Researcher: A protein surface mixes greasy side chains with charges and backbone groups, so a binder must displace water without stranding polar atoms. Here a nanobody faces that problem on UniProt Q9W197.

Target: RLRLQDIPALTQDHCRMRDPAEVERIINEFVIGGPERMQIVSDFDYTITKQRTEDGGAVPSSFGIFNACQSLPENFKAETDKLYHKYRPIEIDPHMPIAEKVQYMIEWWTKSGELTSGFPFDQSEIDQIASKYTHALRDRTHEFFADLQRLGIPTLVFSAGLGNSVVSVLRQANVLHPNVKVVSNFLQFRDGLLDGFQQPMIHTFNKNETVLNETSEYYDLVHTRDHIIVMGDSIGDADMASGVPASSHIMKIGFLFDHVEANMKKYMDTFDIVLVDDQTMDVPRTLLSLIEKQHKLNLE

Starting nanobody: EVQLVESGGGLVQPGGSLRLSCAASGFTISSNYYIGWVRRAPGKGEELVAYIYPSGGSTYYADSVKGRFTISADISKNTAYLQMNSLRVEDTAVYYCARGYPSKYYSWGFDYWGQGTLVTVSS

A model of the two together, with the target as the first chain:
């Protein structure tokens, strides 16, 4: 039976927990179950990608990659920036009820789809731009995804961003292995022209079983893999695995970068582990290592 | 009517080489599809040997074959290949070519499989 004090990655000052005993309990349940009961559900933007590069440079969101494409209409970026500045503060508002936020997220999505309609677009441009950011993934992401593939752990990259960008970055970084699936907003085309996004719409507050229940393969995974690691960088990411049975064990890992002091309490109330200003996959990797190695030792 | 047809299997001595081919029809090999080789040895489960994203050239190899096997694709021939060098007895298996796509509307892993080609490594 593992103790948190014996796991150095989890005792560092930037690794915060509201209830360390519960984290310890979940880790030991994961060890008992082993890799065959595990699944991963992770956001992409600023969860798999870094918030900032080591030299302080910006990392674009998945929509930011799309917005950098040269074949977009001249005013496209300006119009999408207006939408972002209007709706992003609502999305992250700590006081507005989620039910009210949902109405604004639907509005934002609808207007974004309208802007993203009625013109030709060369999808290969996304690959060209994305190639510049394959080095902007969290440190040891390569190793993390390699371990997941080796262990046969299904990994869902669940993103309210732009799936075309997500797929392009992950593929070019050599981490988009067959055990990884991307669920996100993908561009729709009709007669060679952009026609908004494929349905259904995914926003921060419906990233849960509601969107996923349409897939029978996901249901099969939920039934057999009731030990879940959820990774995200926003409060809304905590519910990405809400469709699993009540008997499931879920470890929620939150990456906290912006307005740390102001957001700390809400992140601590929401995530089991909060990682402050951590640009690595070291904590998730440590969990995988414990699950594999201690499970094997217990079977011996 | 997506089809994947493997060829190039056979009997070879340890240390020998074989080249497997996977001819695709019903779709065009693209950067978003990955083509993989999965093997099944007697009494063992499936092992992902290698995969490639053809247009981007991204590849993966299992540790058991790294340095000995090379996966490649020729988009103009709509065909993927597995060059197997320095073969060992433990490489004996039926080798399946398979296709996958990482979007939410496709099966996890691989959605279409070939019929398999037998590779036997024996002295």
């Amino acid at each position: 039976r593992l103790r948190l004090q014996d796991i150095p990655a989890l005792t560092q000052d930037h690794c915060r927990m509201r209830d360390p005993a519960e984290v310890e309990r979940i880790i030991n349940e994961f060890v008992i179950g082993g890799p065959e009961r595990m699944q991963i559900v992770s956001d992409f933007d600023y969860t798999i990608t870094k918030q900032r590069t080591e030299d302080g440079g910006a990392v674009p969101s998945s929509f930011g990659i799309f917005n950098a494409c040269q074949s977009l209409p001249e005013n496209f970026k300006a119009e999408t920036d207006k939408l972002y500045h209007k709706y992003r503060p609502i999305e992250i508002d700590p006081h507005m009820p989620i039910a009210e936020k949902v109405q604004y997220m639907i509005e934002w999505w609808t207007k974004s789809g309208e802007l993203t309609s009625g013109f030709p677009f060369d999808q290969s441009e996304i690959d060209q731009i994305a190639s510049k950011y394959t080095h902007a993934l969290r440190d040891r992401t390569h190793e993390f995804f390699a371990d997941l593939q080796r262990l046969g752990i299904p990994t869902l990259v669940f993103s309210a961003g732009l799936g075309n960008s997500v797929v392009s970055v992950l593929r070019q970084a050599n981490v988009l292995h067959p055990n990884v699936k991307v669920v996100s907003n993908f561009l729709q085309f009709r007669d060679g022209l952009l026609d908004g996004f494929q349905q259904p719409m995914i926003h921060t507050f419906n990233k849960n079983e509601t969107v996923l229940n349409e897939t029978s393969e996901y249901y099969d995974l939920v039934h057999t893999r009731d030990h879940i690691i959820v990774m995200g960088d926003s409060i809304g990411d905590a519910d990405m695995a809400s469709g699993v049975p009540a008997s499931s064990h879920i470890m929620k890992i939150g990456f906290l970068f912006d307005h740390v002091e102001a957001n700390m309490k809400k992140y601590m109330d929401t995530f089991d582990i909060v990682l402050v200003d951590d640009q690595t996959m070291d904590v998730p990797r440590t969990l995988l290592s414990l699950i594999e190695k201690q499970h094997k030792l217990n079977l011996e | 009517e997506v089809q994947l047809v493997e060829s190039g299997g056979g009997l070879v001595q340890p240390g020998g080489s074989l080249r497997l081919s996977c001819a695709a029809s019903g779709f065009t090999i693209s950067s978003n599809y990955y083509i993989g080789w999965v093997r099944r040895a007697p009494g063992k489960g499936e092992e992902l040997v290698a995969y490639i994203y053809p247009s981007g050239g991204s590849t993966y190899y299992a540790d058991s074959v790294k340095g000995r096997f090379t996966i490649s694709a020729d988009i103009s021939k709509n065909t993927a290949y597995l060059q197997m060098n320095s073969l060992r007895v433990e490489d004996t298996a039926v080798y399946y070519c398979a296709r996958g796509y990482p979007s939410k509307y496709y099966s996890w892993g691989f959605d279409y499989w070939g019929q398999g080609t037998l590779v036997t490594v024996s002295s």

Modeller: All structures and outcomes here are computed predictions, untested by experiment. Numbering runs sequentially along each chain, without an antibody scheme. Each variant is built on and compared with the reference, the best design so far.

Researcher: What is your verdict on p.Ser31Asp with p.Trp108Glu?

Modeller: Strongly unfavourable in prediction, so both are dropped. In CDR3, binder Trp108 lies against target Pro154, Leu156 and Leu221, while CDR1's Ser31 only grazes target Arg171. The variant has no reliable placement. Putting charge on that greasy patch is a plausible cause, though not isolated.

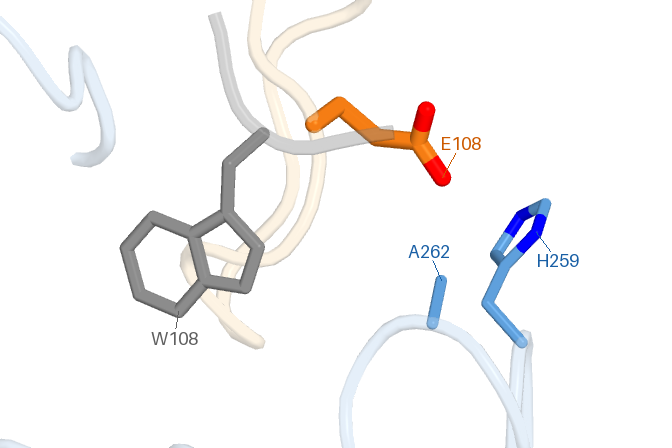
The p.Trp108Glu site near target His259 and Ala262, with the old binder overlaid on the new pose (old side chain gray, new orange, target blue). Only one of the repeated predictions is pictured each time, with dashes for its possible hydrogen bonds; the discussion ignores those that don't recur across predictions.

Researcher: Is p.Ser103Val with p.Lys104His deleterious?

Modeller: No, it is predicted to be advantageous, and becomes the reference. Binder 103 trades a backbone hydrogen bond to target Lys181 for packing against target Phe186, while binder 104 leaves target Val183. The new nonpolar contact may outweigh those losses.

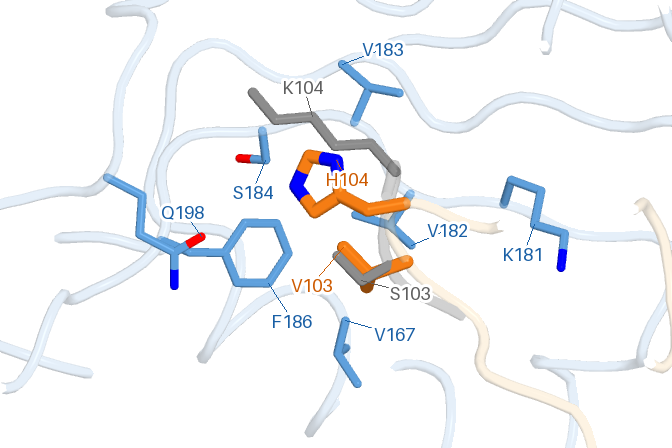
Changes p.Ser103Val and p.Lys104His beside target Lys181, Val183 and Phe186.

Researcher: What affinity change is expected for p.Tyr101Asp with p.Pro102Trp?

Modeller: A large predicted decrease; neither is kept. Binder Pro102 rests on target Leu176 and pairs backbones with target Val182, while binder Tyr101's backbone bonds to target Lys181. No dependable pose remains, perhaps because bulk or charge disrupts this close fit.

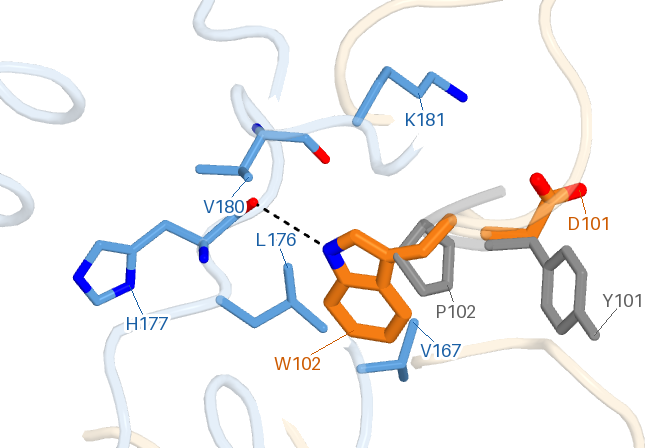
Changes p.Tyr101Asp and p.Pro102Trp beside target Leu176 and Lys181.

Researcher: How would you judge p.Tyr101Ser with p.Val103Ser?

Modeller: Very favourable; predicted binding rises sharply, and both carry forward. The serines preserve the backbone bond to target Lys181 and the packing on target Phe186, and binder Pro102 now reaches target Val167. Smaller neighbours may let the loop settle.

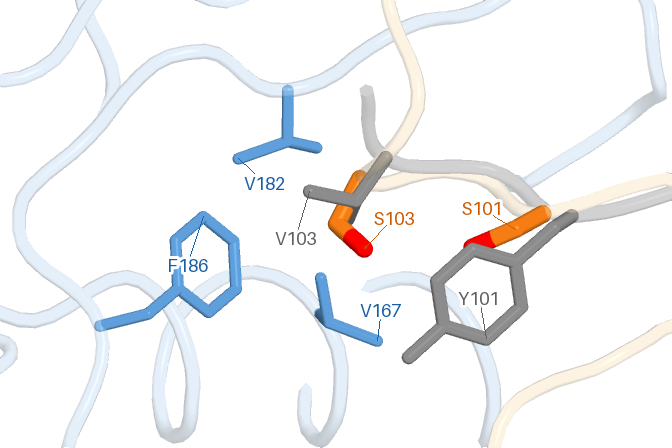
Changes p.Tyr101Ser and p.Val103Ser beside target Val167, Val182 and Phe186.

Researcher: Do p.Tyr53Val, p.Ser107Tyr and p.Trp108Ile harm binding?

Modeller: Yes, severely in prediction; the reference stands. In CDR2, Tyr53 covers target Arg171 and Leu176. Binder Ser107 bonds to target Lys181, and Trp108 covers target Pro154 and Leu221. The variant cannot be placed confidently, possibly because small branched residues cannot replace two broad rings.

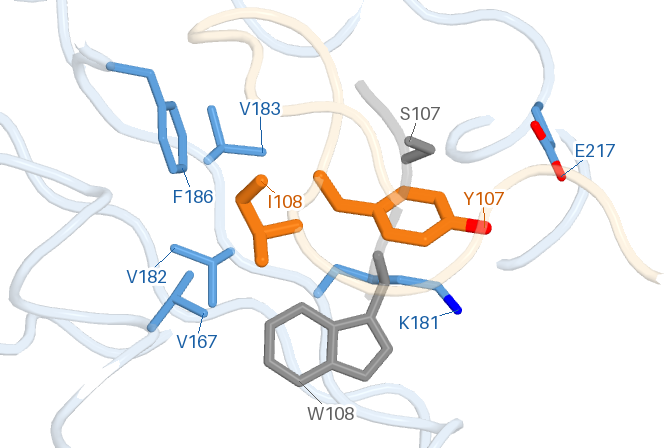
Changes p.Ser107Tyr and p.Trp108Ile near target Lys181 and Phe186, with the old binder overlaid on the new pose.

Researcher: How should affinity respond to p.Tyr106Val, p.Ser107Trp and p.Trp108Val?

Modeller: It is predicted to fall, so these are discarded. Binder Val106 gains packing on target Thr215 and Glu217, but position 107 loses its backbone bond and Val108 misses target Pro154 and Leu221. The gains apparently cannot compensate.

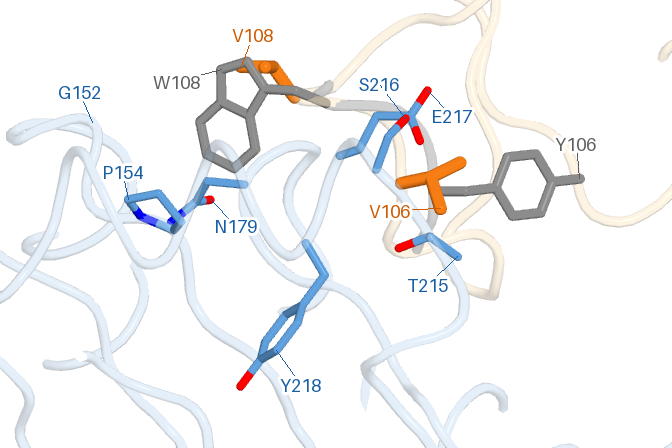
Changes p.Tyr106Val and p.Trp108Val beside target Pro154, Thr215 and Glu217.

Researcher: Your verdict on p.Ser55Glu, p.Ser58Asn, p.Ser103Val and p.Tyr106Arg?

Modeller: Favourable; modelled binding rises, giving a new reference. Binder Asn58 keeps the bond to target Arg171's backbone and adds bonds to its side chain and target Asn174. Binder Val103 still meets target Phe186, while Glu55 and Arg106 on the binder contact little. The amide may explain the gain, but four changes came together.

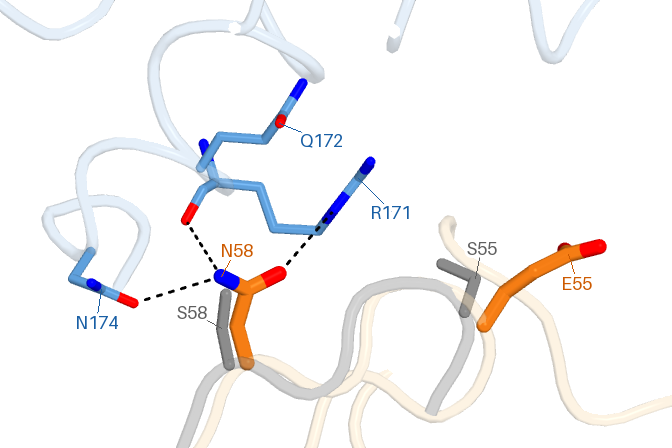
Changes p.Ser55Glu and p.Ser58Asn beside target Arg171 and Asn174.

Researcher: Is p.Glu55Asp deleterious?

Modeller: No, it is predicted neutral, and Glu55 stays. The binder's glutamate has no steady partner and aspartate merely brushes target Arg171, so the acid's length seems unimportant.

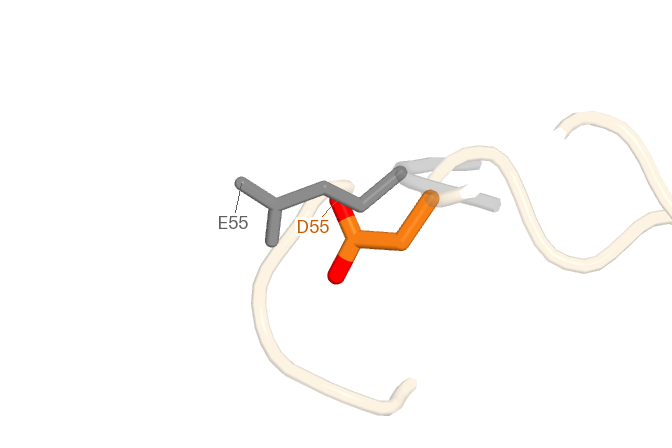
The p.Glu55Asp site, with no target residue close enough to draw.

Researcher: What affinity shift is expected from p.Ser31Pro with p.Tyr105Trp?

Modeller: None to speak of in prediction; the reference holds. Binder 31 gains a backbone bond to target Arg171. Binder 105 keeps target Lys181 and Leu221 and adds Ser216 and Tyr218. These extra contacts do not explain the flat result.

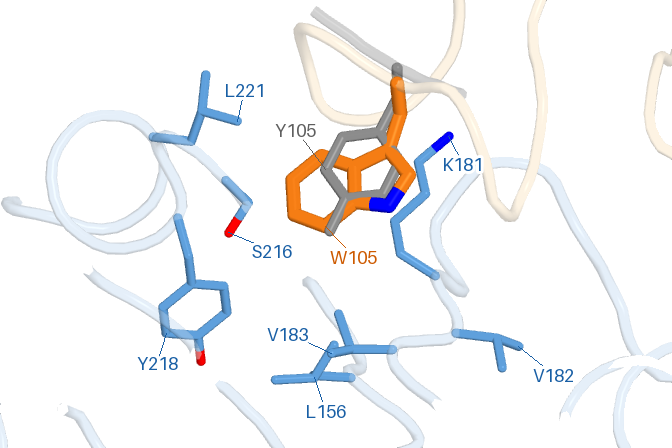
Change p.Tyr105Trp beside target Lys181, Tyr218 and Leu221.

Researcher: How do you rate p.Tyr60Trp?

Modeller: Neutral; computed binding is flat, and Tyr60 stays. Either ring rests against target Gln149. The indole adds a hydrogen bond there, perhaps offset by bonds lost from binder Tyr34 and Asn58.

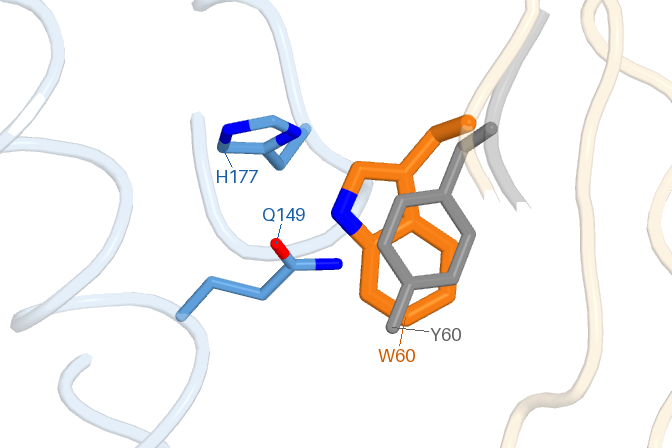
Change p.Tyr60Trp beside target Gln149 and His177.

Researcher: Does p.Asn32Phe damage binding?

Modeller: No, it is modelled as neutral and is not adopted. Asparagine skims target Val167, whereas phenylalanine packs against both it and target Phe186. Hydrogen bonds lost from binder Tyr34 and Asn58 may cancel that gain.

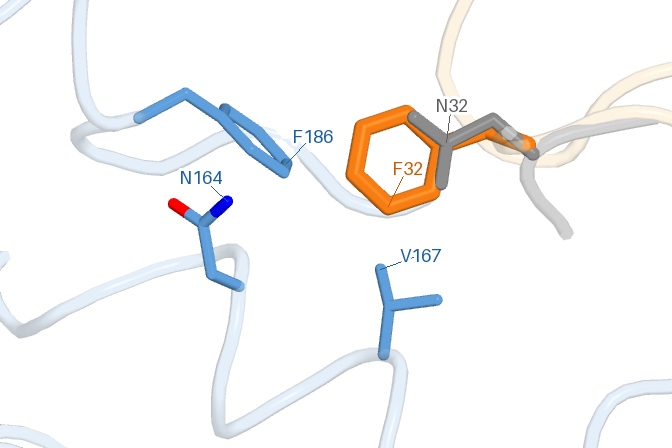
Change p.Asn32Phe beside target Val167 and Phe186.

Researcher: What should p.Gly56Ser, p.Arg99Lys and p.Tyr105Trp do to affinity?

Modeller: A slight increase is predicted, and all are kept. Where glycine hardly reached, binder Ser56 packs against and bonds to target Arg171, which also gains a bond from binder Asn32. Binder Trp105 adds target Tyr218; position 99 has no steady contact either way. Since Trp105 appeared in a neutral variant, the arginine contacts may matter more.

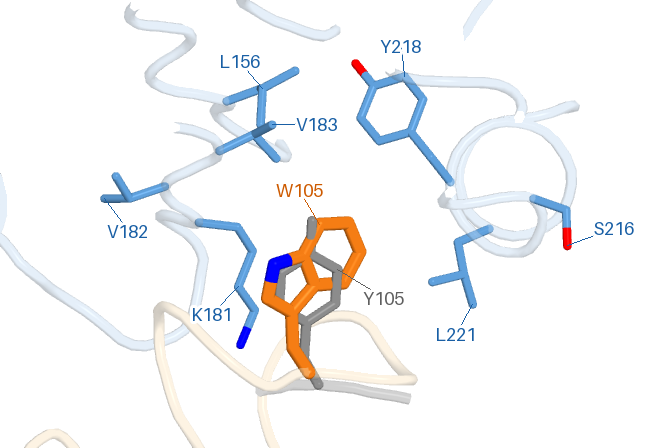
Change p.Tyr105Trp beside target Lys181, Tyr218 and Leu221.

Researcher: Your verdict on p.Asn32Tyr, p.Tyr51Ile and p.Trp108Leu?

Modeller: Very unfavourable; predicted binding plunges, so none is kept. In the reference, binder Asn32 bonds to target Arg171, Tyr51 holds target His177 and Pro178, and Trp108 spans target Pro154, Tyr218 and Val222. No trustworthy pose survives, plausibly through losing the rings at 51 and 108.

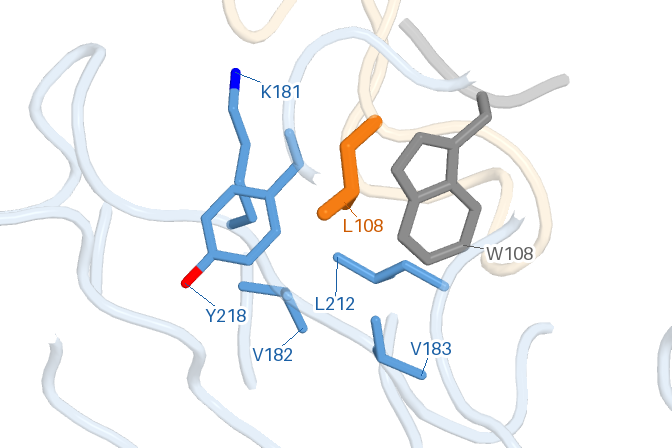
Change p.Trp108Leu near target Lys181 and Tyr218, with the old binder overlaid on the new pose.

Researcher: Are p.Asn58Gln, p.Arg106Lys and p.Ser107Asn deleterious?

Modeller: No, together they are predicted neutral; the reference stays. Binder 106 and 107 remain marginal contacts. Binder Gln58 still lies against target Arg171 but loses asparagine's hydrogen bonds, and the contacts leave unclear why that costs so little.

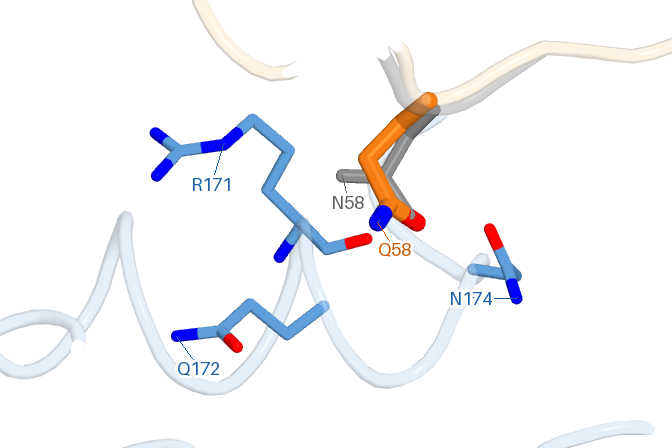
Change p.Asn58Gln beside target Arg171 and Asn174.

Researcher: What is the expected affinity change for p.Tyr60Trp with p.Arg106Lys?

Modeller: Essentially none is predicted, and neither is retained. Tryptophan keeps a bond to target Gln149 and adds packing, while either basic residue just grazes target Glu217 and Leu221. Binder Ser56 and Asn58 lose contacts with target Arg171, possibly evening things out.

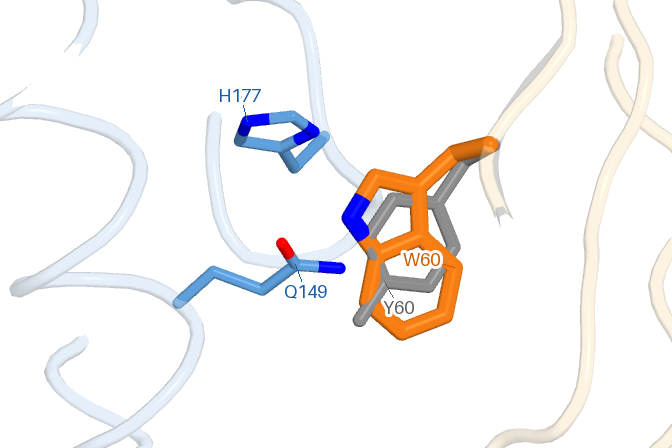
Change p.Tyr60Trp beside target Gln149 and His177.

Researcher: How would you judge p.Ser31Pro, p.Asn32Tyr and p.Tyr60Trp?

Modeller: Mildly favourable; predicted binding edges up, making this the reference. Binder 32 exchanges its bond to target Arg171 for packing on target Val167 and Phe186, a nonpolar surface suited to a ring. Binder Trp60 adds packing on target Gln149, and position 31 stays free. Similar changes were neutral apart, so small effects may be adding up.

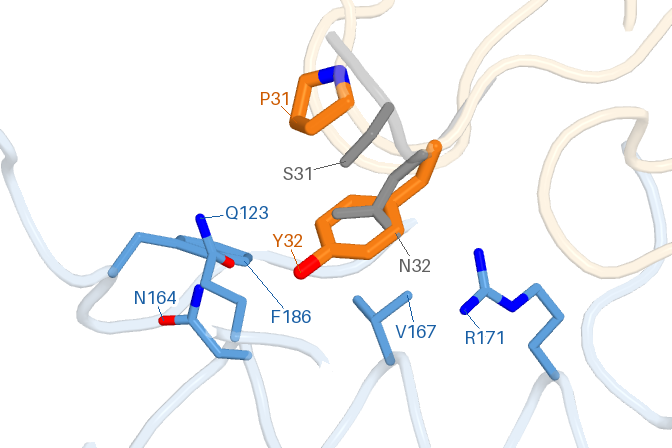
Changes p.Ser31Pro and p.Asn32Tyr beside target Val167, Arg171 and Phe186.

Researcher: Is p.Asn58Gln with p.Pro102Phe harmful?

Modeller: Yes, strongly so in prediction; both are rejected. Binder Gln58 keeps its partners. Binder Phe102 retains proline's contacts and adds target His177, but binder Tyr51 and Tyr53 lose their packing on target His177 and Leu176. Gln58 was tolerated earlier, which suggests crowding by phenylalanine.

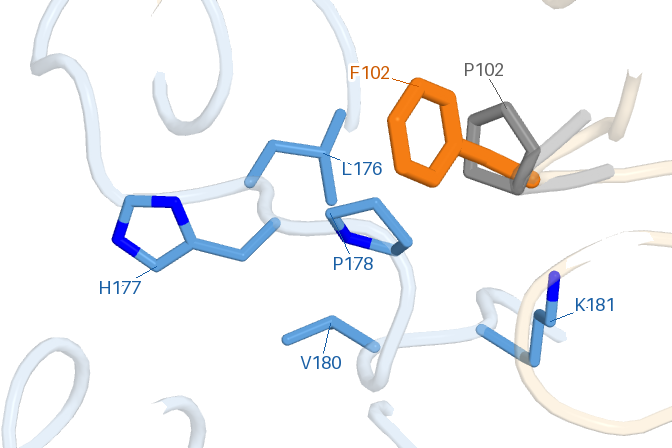
Change p.Pro102Phe beside target Leu176, His177 and Pro178.

Researcher: What affinity change is expected for p.Tyr32Glu?

Modeller: Nothing appreciable is predicted, so Tyr32 stays. Glutamate keeps target Val167 and swaps packing on target Phe186 for a salt bridge with target Arg171, apparently an even trade.

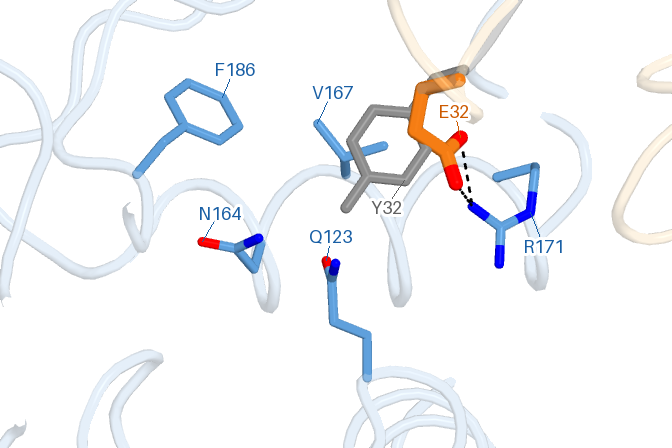
Change p.Tyr32Glu beside target Val167, Arg171 and Phe186.

Researcher: Which design is best overall?

Modeller: The current reference, predicted to bind far better than the start, with a confidently modelled interface. It carries p.Ser31Pro, p.Asn32Tyr, p.Ser55Glu, p.Gly56Ser, p.Ser58Asn, p.Tyr60Trp, p.Arg99Lys, p.Tyr101Ser, p.Ser103Val, p.Lys104His, p.Tyr105Trp and p.Tyr106Arg.

Its sequence: EVQLVESGGGLVQPGGSLRLSCAASGFTISPYYYIGWVRRAPGKGEELVAYIYPESGNTWYADSVKGRFTISADISKNTAYLQMNSLRVEDTAVYYCAKGSPVHWRSWGFDYWGQGTLVTVSS

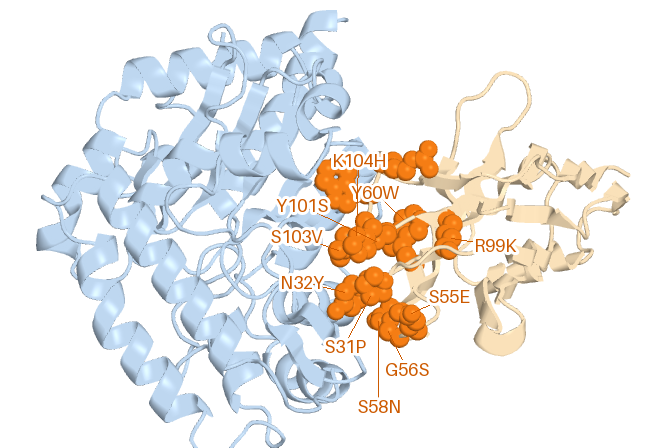
The final complex, target pale blue and binder pale orange, with side chains that differ from the start as orange spheres.

Researcher: What does this target want from a binder?

Modeller: The predictions favour broad aromatics around a compact CDR3 segment. Binder Trp108, alongside Trp105, covers the target patch around Pro154, Tyr218 and Leu221. Binder Ser101 and Pro102 fit closely, bonding through their backbones to target Lys181 and Val182. Binder Tyr34, Tyr51, Tyr53 and Phe110 enclose the target loop from Leu176 to Pro178.

At the rim, they favour small polar residues at binder 56 and 58 facing target Arg171, while binder 32, 55 and 60 accept alternatives. They argue against bulky rings at binder 102 and against acidic or aliphatic replacements for Trp108. Every such variant fared worse, although each also carried other changes.